# Side-chain replacements in a nanobody against the toxin RelE

The starting design was a nanobody (VHH) modelled against the addiction module toxin RelE from Bacteroidota, where it lay across a set of strands and the neighbouring helices. All structures were computed, and each effect on binding was judged from a model's assessment of the interface, not measured.

Target sequence: MSYNVFVVPQFKKELKKLAKKYPSIKDDFTAFIKTIELNPKQGISLGNNCYKVRIAIQSKGKGKRGGARIITHFLVDKATVFLLSIYDKSSKNNLSKQELIELLKDIPD

Starting nanobody: QVQLVESGGALVQPGGSLRLSCAASGFTFSESQFRWYRQAPGKEREWVAGMILQVDVPSYEDSVKGRFTISRDDARNTVYLQMNSLKPEDTAVYYCNVGRYNSYWGQGTQVTVSS

Numbering is sequential along each chain, not by an antibody scheme. In CDR1, Q33 hydrogen-bonded to RelE's V5 backbone and to E37, while R35 bonded to the target's Y3 backbone and to N4. CDR2 set I52, V55 and V57 against a largely hydrophobic target patch that included V5, V7, L15, F29 and I33, with its own Q54 alongside. In CDR3, the backbone of R100 bonded to RelE's N4, and Y101 rested on RelE's K78. Framework residue K65 sat near a like charge, the target's K34.

Each candidate was built on and compared with the best design so far, called the baseline, which at first was this nanobody.

## E31Y and Q54W

E31 in CDR1 only grazed RelE's F6. Q54 in CDR2 lay against the target's F6 and V7, hydrogen-bonded to the V7 backbone, and used its own backbone to bond to K12. With both made aromatic, the candidate was predicted to bind worse. It had no reliable pose, but losing the glutamine's side-chain hydrogen bond was one plausible cost.

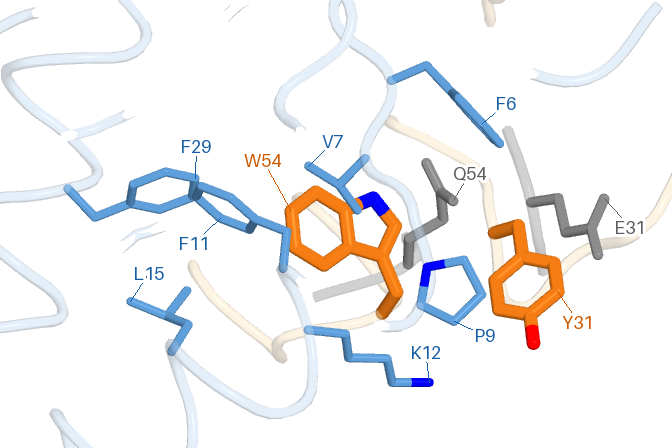
Q54W and E31Y, with old side chains in gray, new ones in orange, and target residues including F6, V7 and K12 in blue. These views use one predicted model apiece and draw its polar contacts as dashes; some don't hold up in repeat predictions, and the text doesn't count them.

## R35L and Q54K

Leucine replaced R35, the partner of RelE's Y3 and N4, and lysine replaced Q54, which bonded to the target's V7 backbone. The modelled interaction got weaker, and the nanobody could not be placed with confidence. Leucine's side chain cannot hydrogen-bond and lysine lacks glutamine's amide, so either replacement may have loosened the hold along the strand.

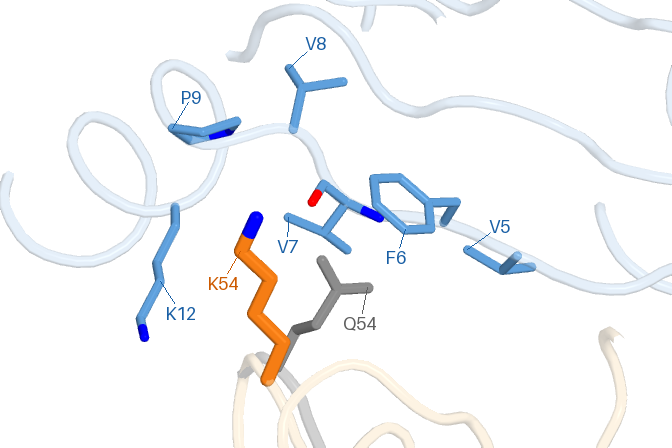
Q54K, laid onto the earlier design's pose, near target F6, V7 and K12.

## G99F

G99 in CDR3, in marginal contact with RelE's N4, became phenylalanine. This candidate underperformed in silico. Its contacts were uncertain, but there may have been no room for a ring, or the loop may have needed a backbone shape that glycine adopts most easily.

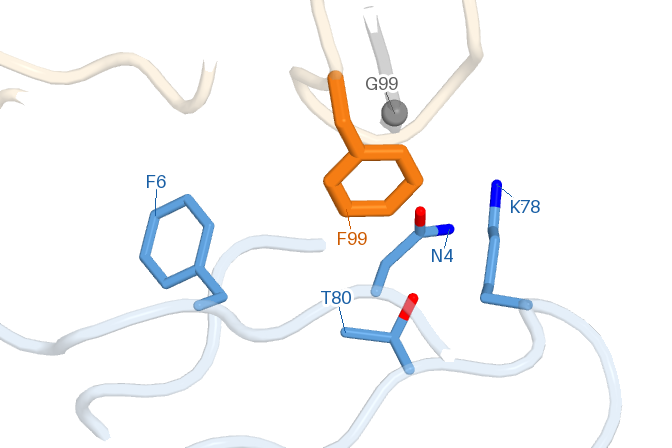
G99F with target N4, F6, K78 and T80.

## D56G and G99S

D56 in CDR2 brushed the target's K26, much as the nanobody's G99 brushed RelE's N4. Replacing them with glycine and serine gave a design predicted to bind more weakly. No dependable pose emerged. Adding a glycine to one loop and removing one from another could have disturbed the shape of either.

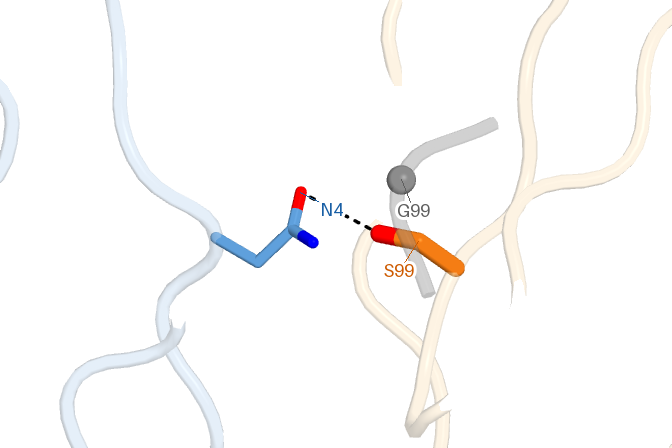
G99S beside target N4.

## I52E

Glutamate took the place of I52, which nestled against RelE's V5 and I33. The candidate was predicted to bind worse than the baseline. Although its placement was unresolved, a likely reason was the cost of pulling a charged group out of water to face two hydrophobic side chains.

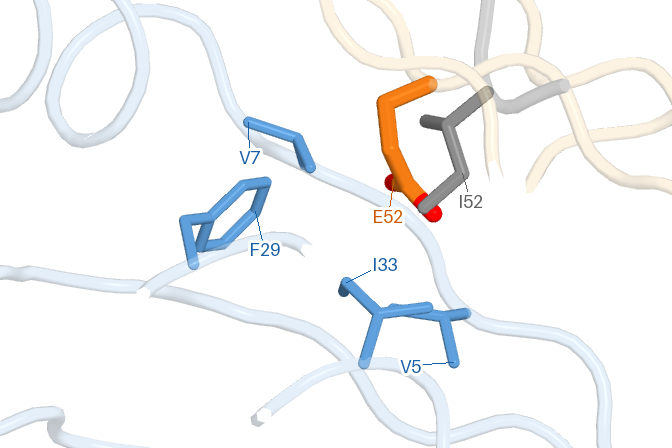
I52E with target V5, V7, F29 and I33.

## V55L and V57P

Two CDR2 valines changed together: V55, which touched the target's V7, K12, L15 and F29, and V57, which touched its F29 and T30. The pair underperformed in silico and left no trustworthy view of the interface. Both new residues were nonpolar, so shape was the likelier problem, whether from leucine's extra length or proline's constraint on the backbone.

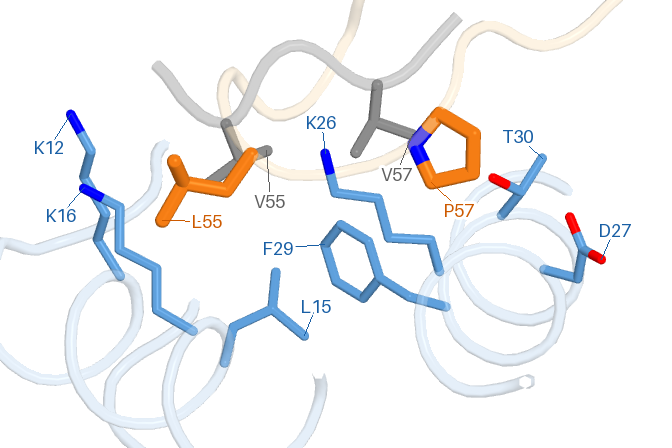
V55L and V57P, laid onto the earlier design's pose, near target K12, L15, F29 and T30.

## Q54G and Y101R

This candidate removed the Q54 side chain from beside RelE's F6 and V7 and put arginine where Y101 met RelE's K78. The modelled interaction became weaker, with no clear binding arrangement. Glycine would give up the glutamine's packing, and arginine would bring positive charge toward a lysine, but the two effects could not be separated.

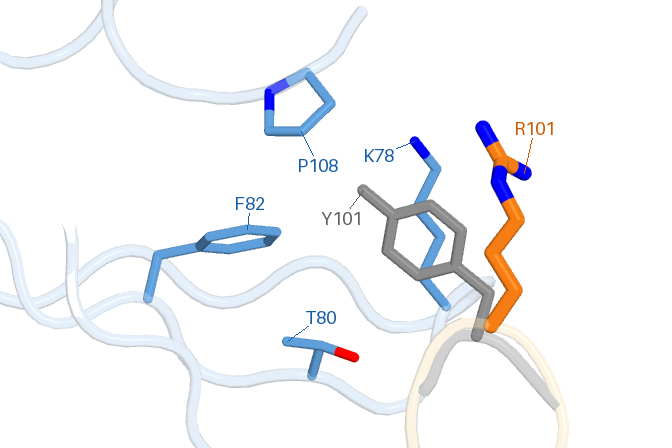
Y101R, laid onto the earlier design's pose, near target K78, T80, F82 and P108.

## V57G

V57, which covered the target's F29 and T30, was cut back to glycine. Predicted binding was weaker. The model did not settle on a pose, but this lone replacement suggested that the valine mattered, through hydrophobic contact with the helix or by stiffening CDR2.

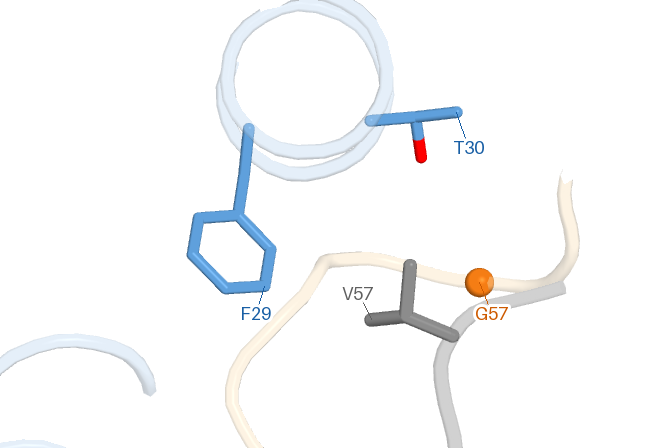
V57G, laid onto the earlier design's pose, beside target F29 and T30.

## D56Y

Tyrosine replaced D56, which made only glancing contact with RelE's K26. The design was predicted to bind worse, and its position on the target was uncertain. So faint a contact explained little, though the aspartate may have supported the loop's turn or attracted the lysine from a distance.

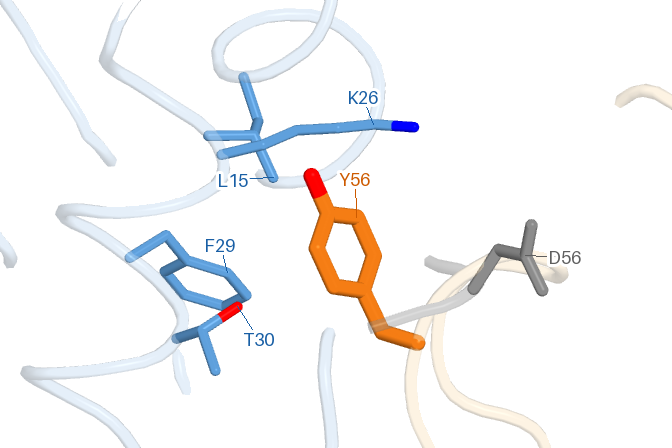
D56Y with target L15, K26, F29 and T30.

## S59Q

S59 in CDR2, just within reach of the target's T30 and K34, was lengthened to glutamine. The candidate performed about the same in silico, so the baseline stayed. Q59 hydrogen-bonded to RelE's T30 backbone and lay against T30 and I33. New contacts need not bring a net gain: the cost of immobilizing and dehydrating a flexible polar side chain may have offset them.

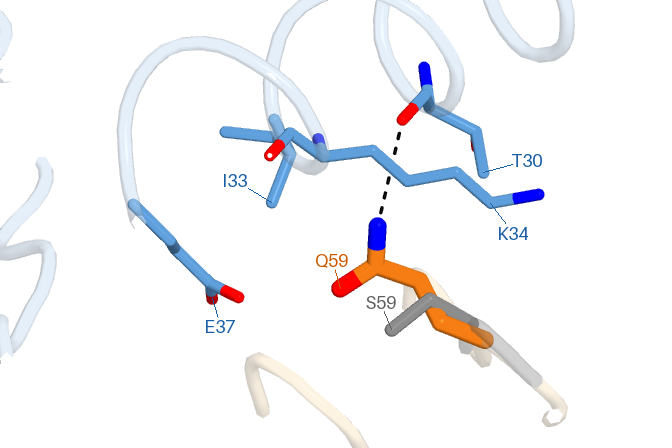
S59Q with target T30, I33, K34 and E37.

## P58I and S59T

P58 skimmed RelE's T30, and its neighbour S59 skimmed both T30 and K34. With isoleucine and threonine in their places, the nanobody was predicted to bind far better, and it became the baseline.

T59 now pressed against the target's K34, while I58 still hardly reached T30. Elsewhere, R35 gained a salt bridge to RelE's E37, the D56 backbone bonded to RelE's K26, and V57 reached RelE's I33, although V55 lost contact with the target's K12. These scattered changes suggested that CDR2 had reseated itself, perhaps once freed of the proline. Neither replacement was tested alone, so the credit belonged to the pair.

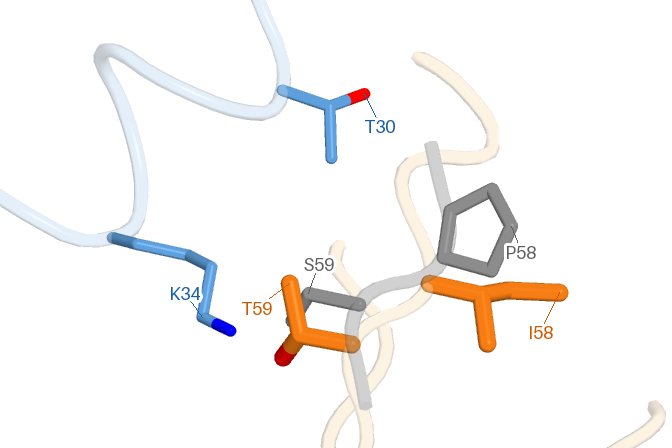
P58I and S59T beside target T30 and K34.

## I52T and G99A

Threonine replaced I52, which leaned on the target's V5 and I33, and alanine replaced G99, at the fringe of the target's N4. The modelled interaction got far weaker than the new baseline's, and no convincing pose was found. A smaller, more polar residue may have covered the hydrophobic patch poorly, or even a methyl group may have upset CDR3.

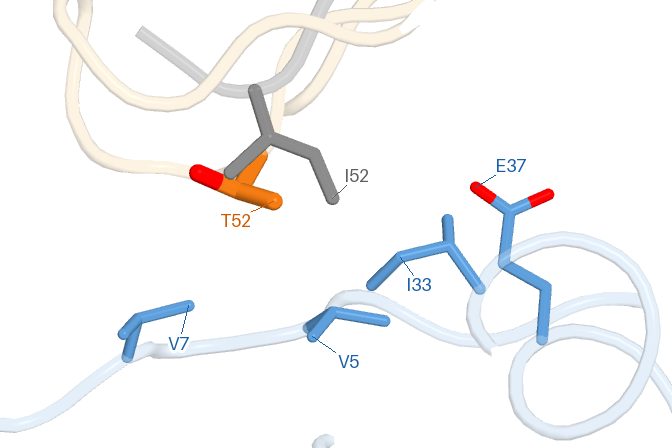
I52T with target V5, V7, I33 and E37.

## R35L and D56N

In the baseline, R35 bonded to RelE's Y3 and N4 and paired with its E37, while the D56 backbone bonded to RelE's K26. Changing them to leucine and asparagine made the candidate underperform by a wide margin in silico. Its contacts could not be assigned. Asparagine could in principle keep a backbone bond, so the lost arginine was the likelier, though unproven, cause.

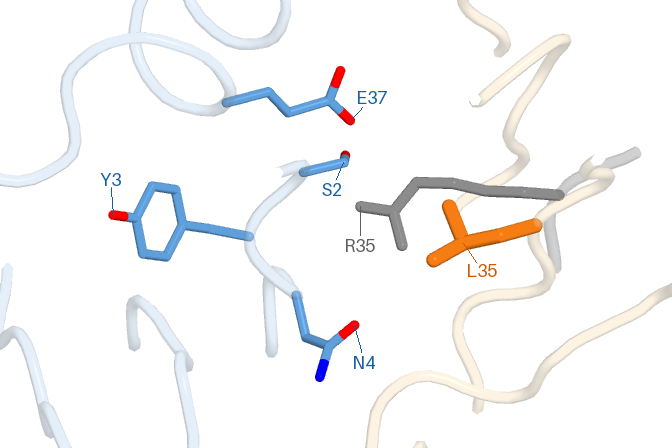
R35L with target S2, Y3, N4 and E37.

## S32G and I52L

S32 in CDR1, which had no consistent target contact, became glycine, and I52, against RelE's V5 and I33, became leucine. This candidate outperformed the baseline in silico, and both replacements were carried forward.

G32 made no lasting contact either, and L52 kept only the target's V5. The nanobody's K65 was no longer close to RelE's K34, which may have eased repulsion. Leucine preserved the position's hydrophobic character, but the contacts did not reveal which replacement helped.

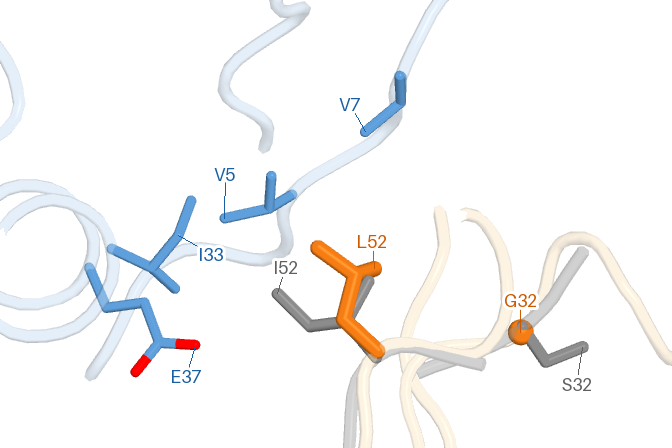
I52L and S32G with target V5, V7, I33 and E37.

## Y101L

By this stage Y101 lay against RelE's K78 and F82 and hydrogen-bonded to the backbone of its P108. With leucine there, the design was predicted to bind more tightly and took over as the baseline.

L101 fitted against the target's F82 and P108, and its backbone bonded to T80. Nearby, the nanobody's S103 gained a hydrogen bond to RelE's N4. The smaller nonpolar side chain probably let CDR3 settle against the strands, repaying the loss of tyrosine's hydrogen bond.

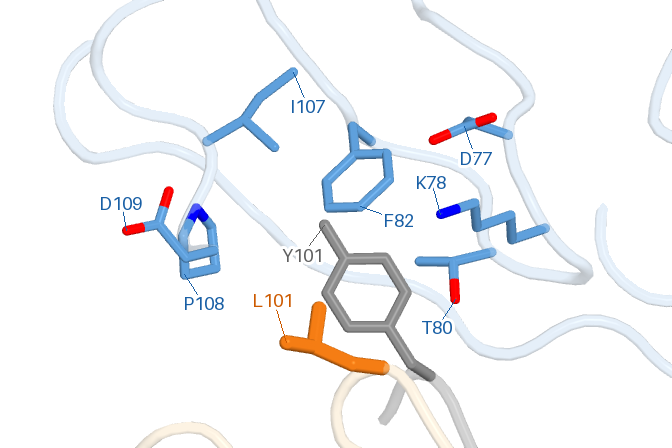
Y101L with target K78, T80, F82 and P108.

## L52D and V57Q

Aspartate replaced L52, which touched RelE's V5, and glutamine replaced V57, which touched RelE's F29 and T30. The result was predicted to bind far worse, with no well-defined pose. Both replacements put polar groups where nonpolar ones had met the hydrophobic patch, so a penalty like that inferred for I52E seemed likely.

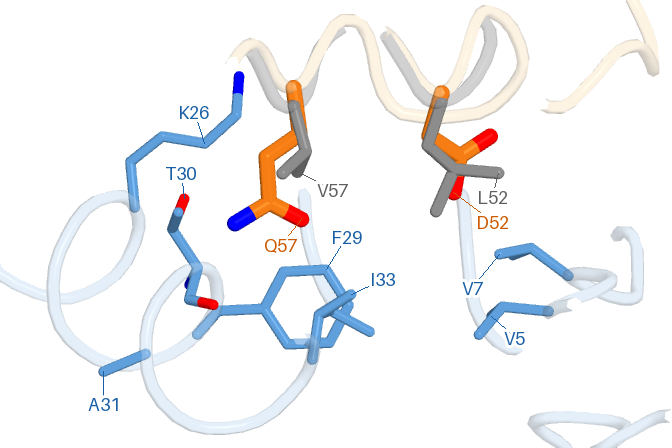
L52D and V57Q, laid onto the earlier design's pose, near target V5, F29, T30 and I33.

## E31F and R35G

E31, now resting on the target's F6, became phenylalanine, and R35, still bonded to the target's Y3 and N4, became glycine. The modelled interaction weakened sharply. The geometry was too uncertain to show whether the two rings met, and any such gain may have been outweighed by losing the arginine's hydrogen bonds.

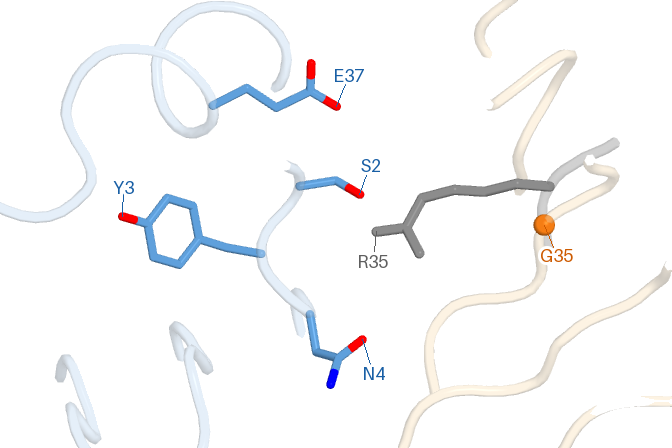
R35G with target S2, Y3, N4 and E37.

## G99L and L101Y

G99, scarcely touching RelE's N4, became leucine, while L101, in contact with RelE's T80, F82 and P108, reverted to tyrosine. The candidate was predicted to bind far more weakly and could not be positioned reliably. The reversion undid an earlier gain, and a side chain at position 99 probably added to the cost, as G99F had suggested.

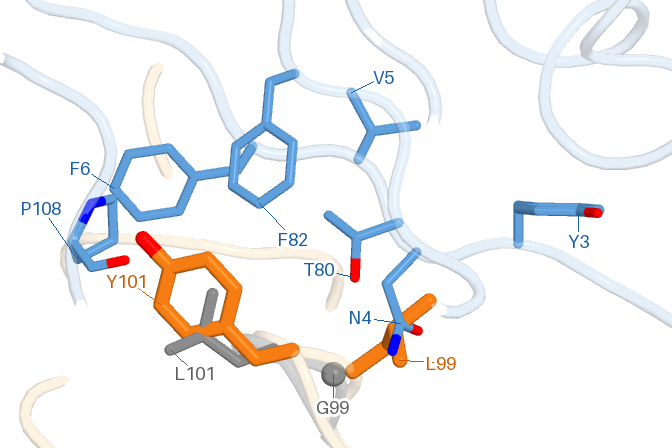
G99L and L101Y, laid onto the earlier design's pose, near target N4, T80, F82 and P108.

## The design with S32G, I52L, P58I, S59T and Y101L

The best design overall carried these five replacements. It was predicted to bind far better than the starting nanobody, and its interface was modelled with confidence.

Final nanobody: QVQLVESGGALVQPGGSLRLSCAASGFTFSEGQFRWYRQAPGKEREWVAGMLLQVDVITYEDSVKGRFTISRDDARNTVYLQMNSLKPEDTAVYYCNVGRLNSYWGQGTQVTVSS

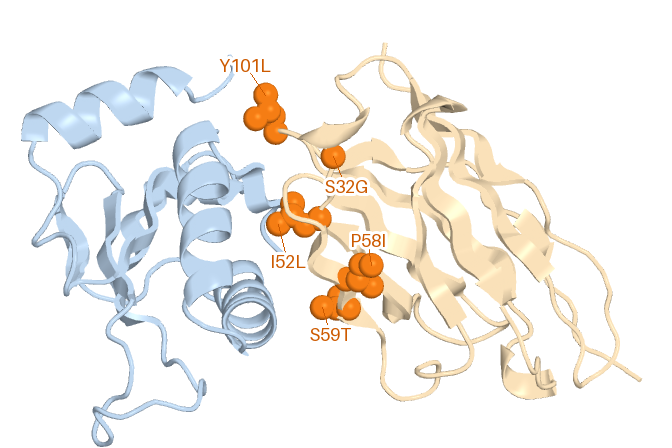
The whole final complex, with RelE in pale blue, the nanobody in pale orange, and side chains that differ from the start as orange spheres.

## What the predictions favored against RelE

The predictions favored a binder that met RelE's first strand and its surroundings with hydrogen bonds, supplied by the nanobody's Q33, R35, Q54 and S103, while E31 lay against the target's F6. Every candidate that replaced R35 or Q54 did worse, although each carried another replacement too.

The target's hydrophobic surfaces were best matched by aliphatic side chains of modest size: leucine at binder position 52 against V5, valines at 55 and 57 against V7, L15 and F29, and leucine at 101 against F82 and P108. The largest predicted gain came from pairing isoleucine at 58 with threonine at 59, where the original residues had hardly engaged the target's helix. Glycine at 32 was favored together with leucine at 52, despite making no steady contact.

The predictions argued against charged or polar residues at binder position 52, against stripping the side chain from 57, and against assuming that light contact made a position free to change. Every candidate that replaced the nanobody's D56 or G99 underperformed in silico, including those with a lone aromatic replacement, so both were best kept.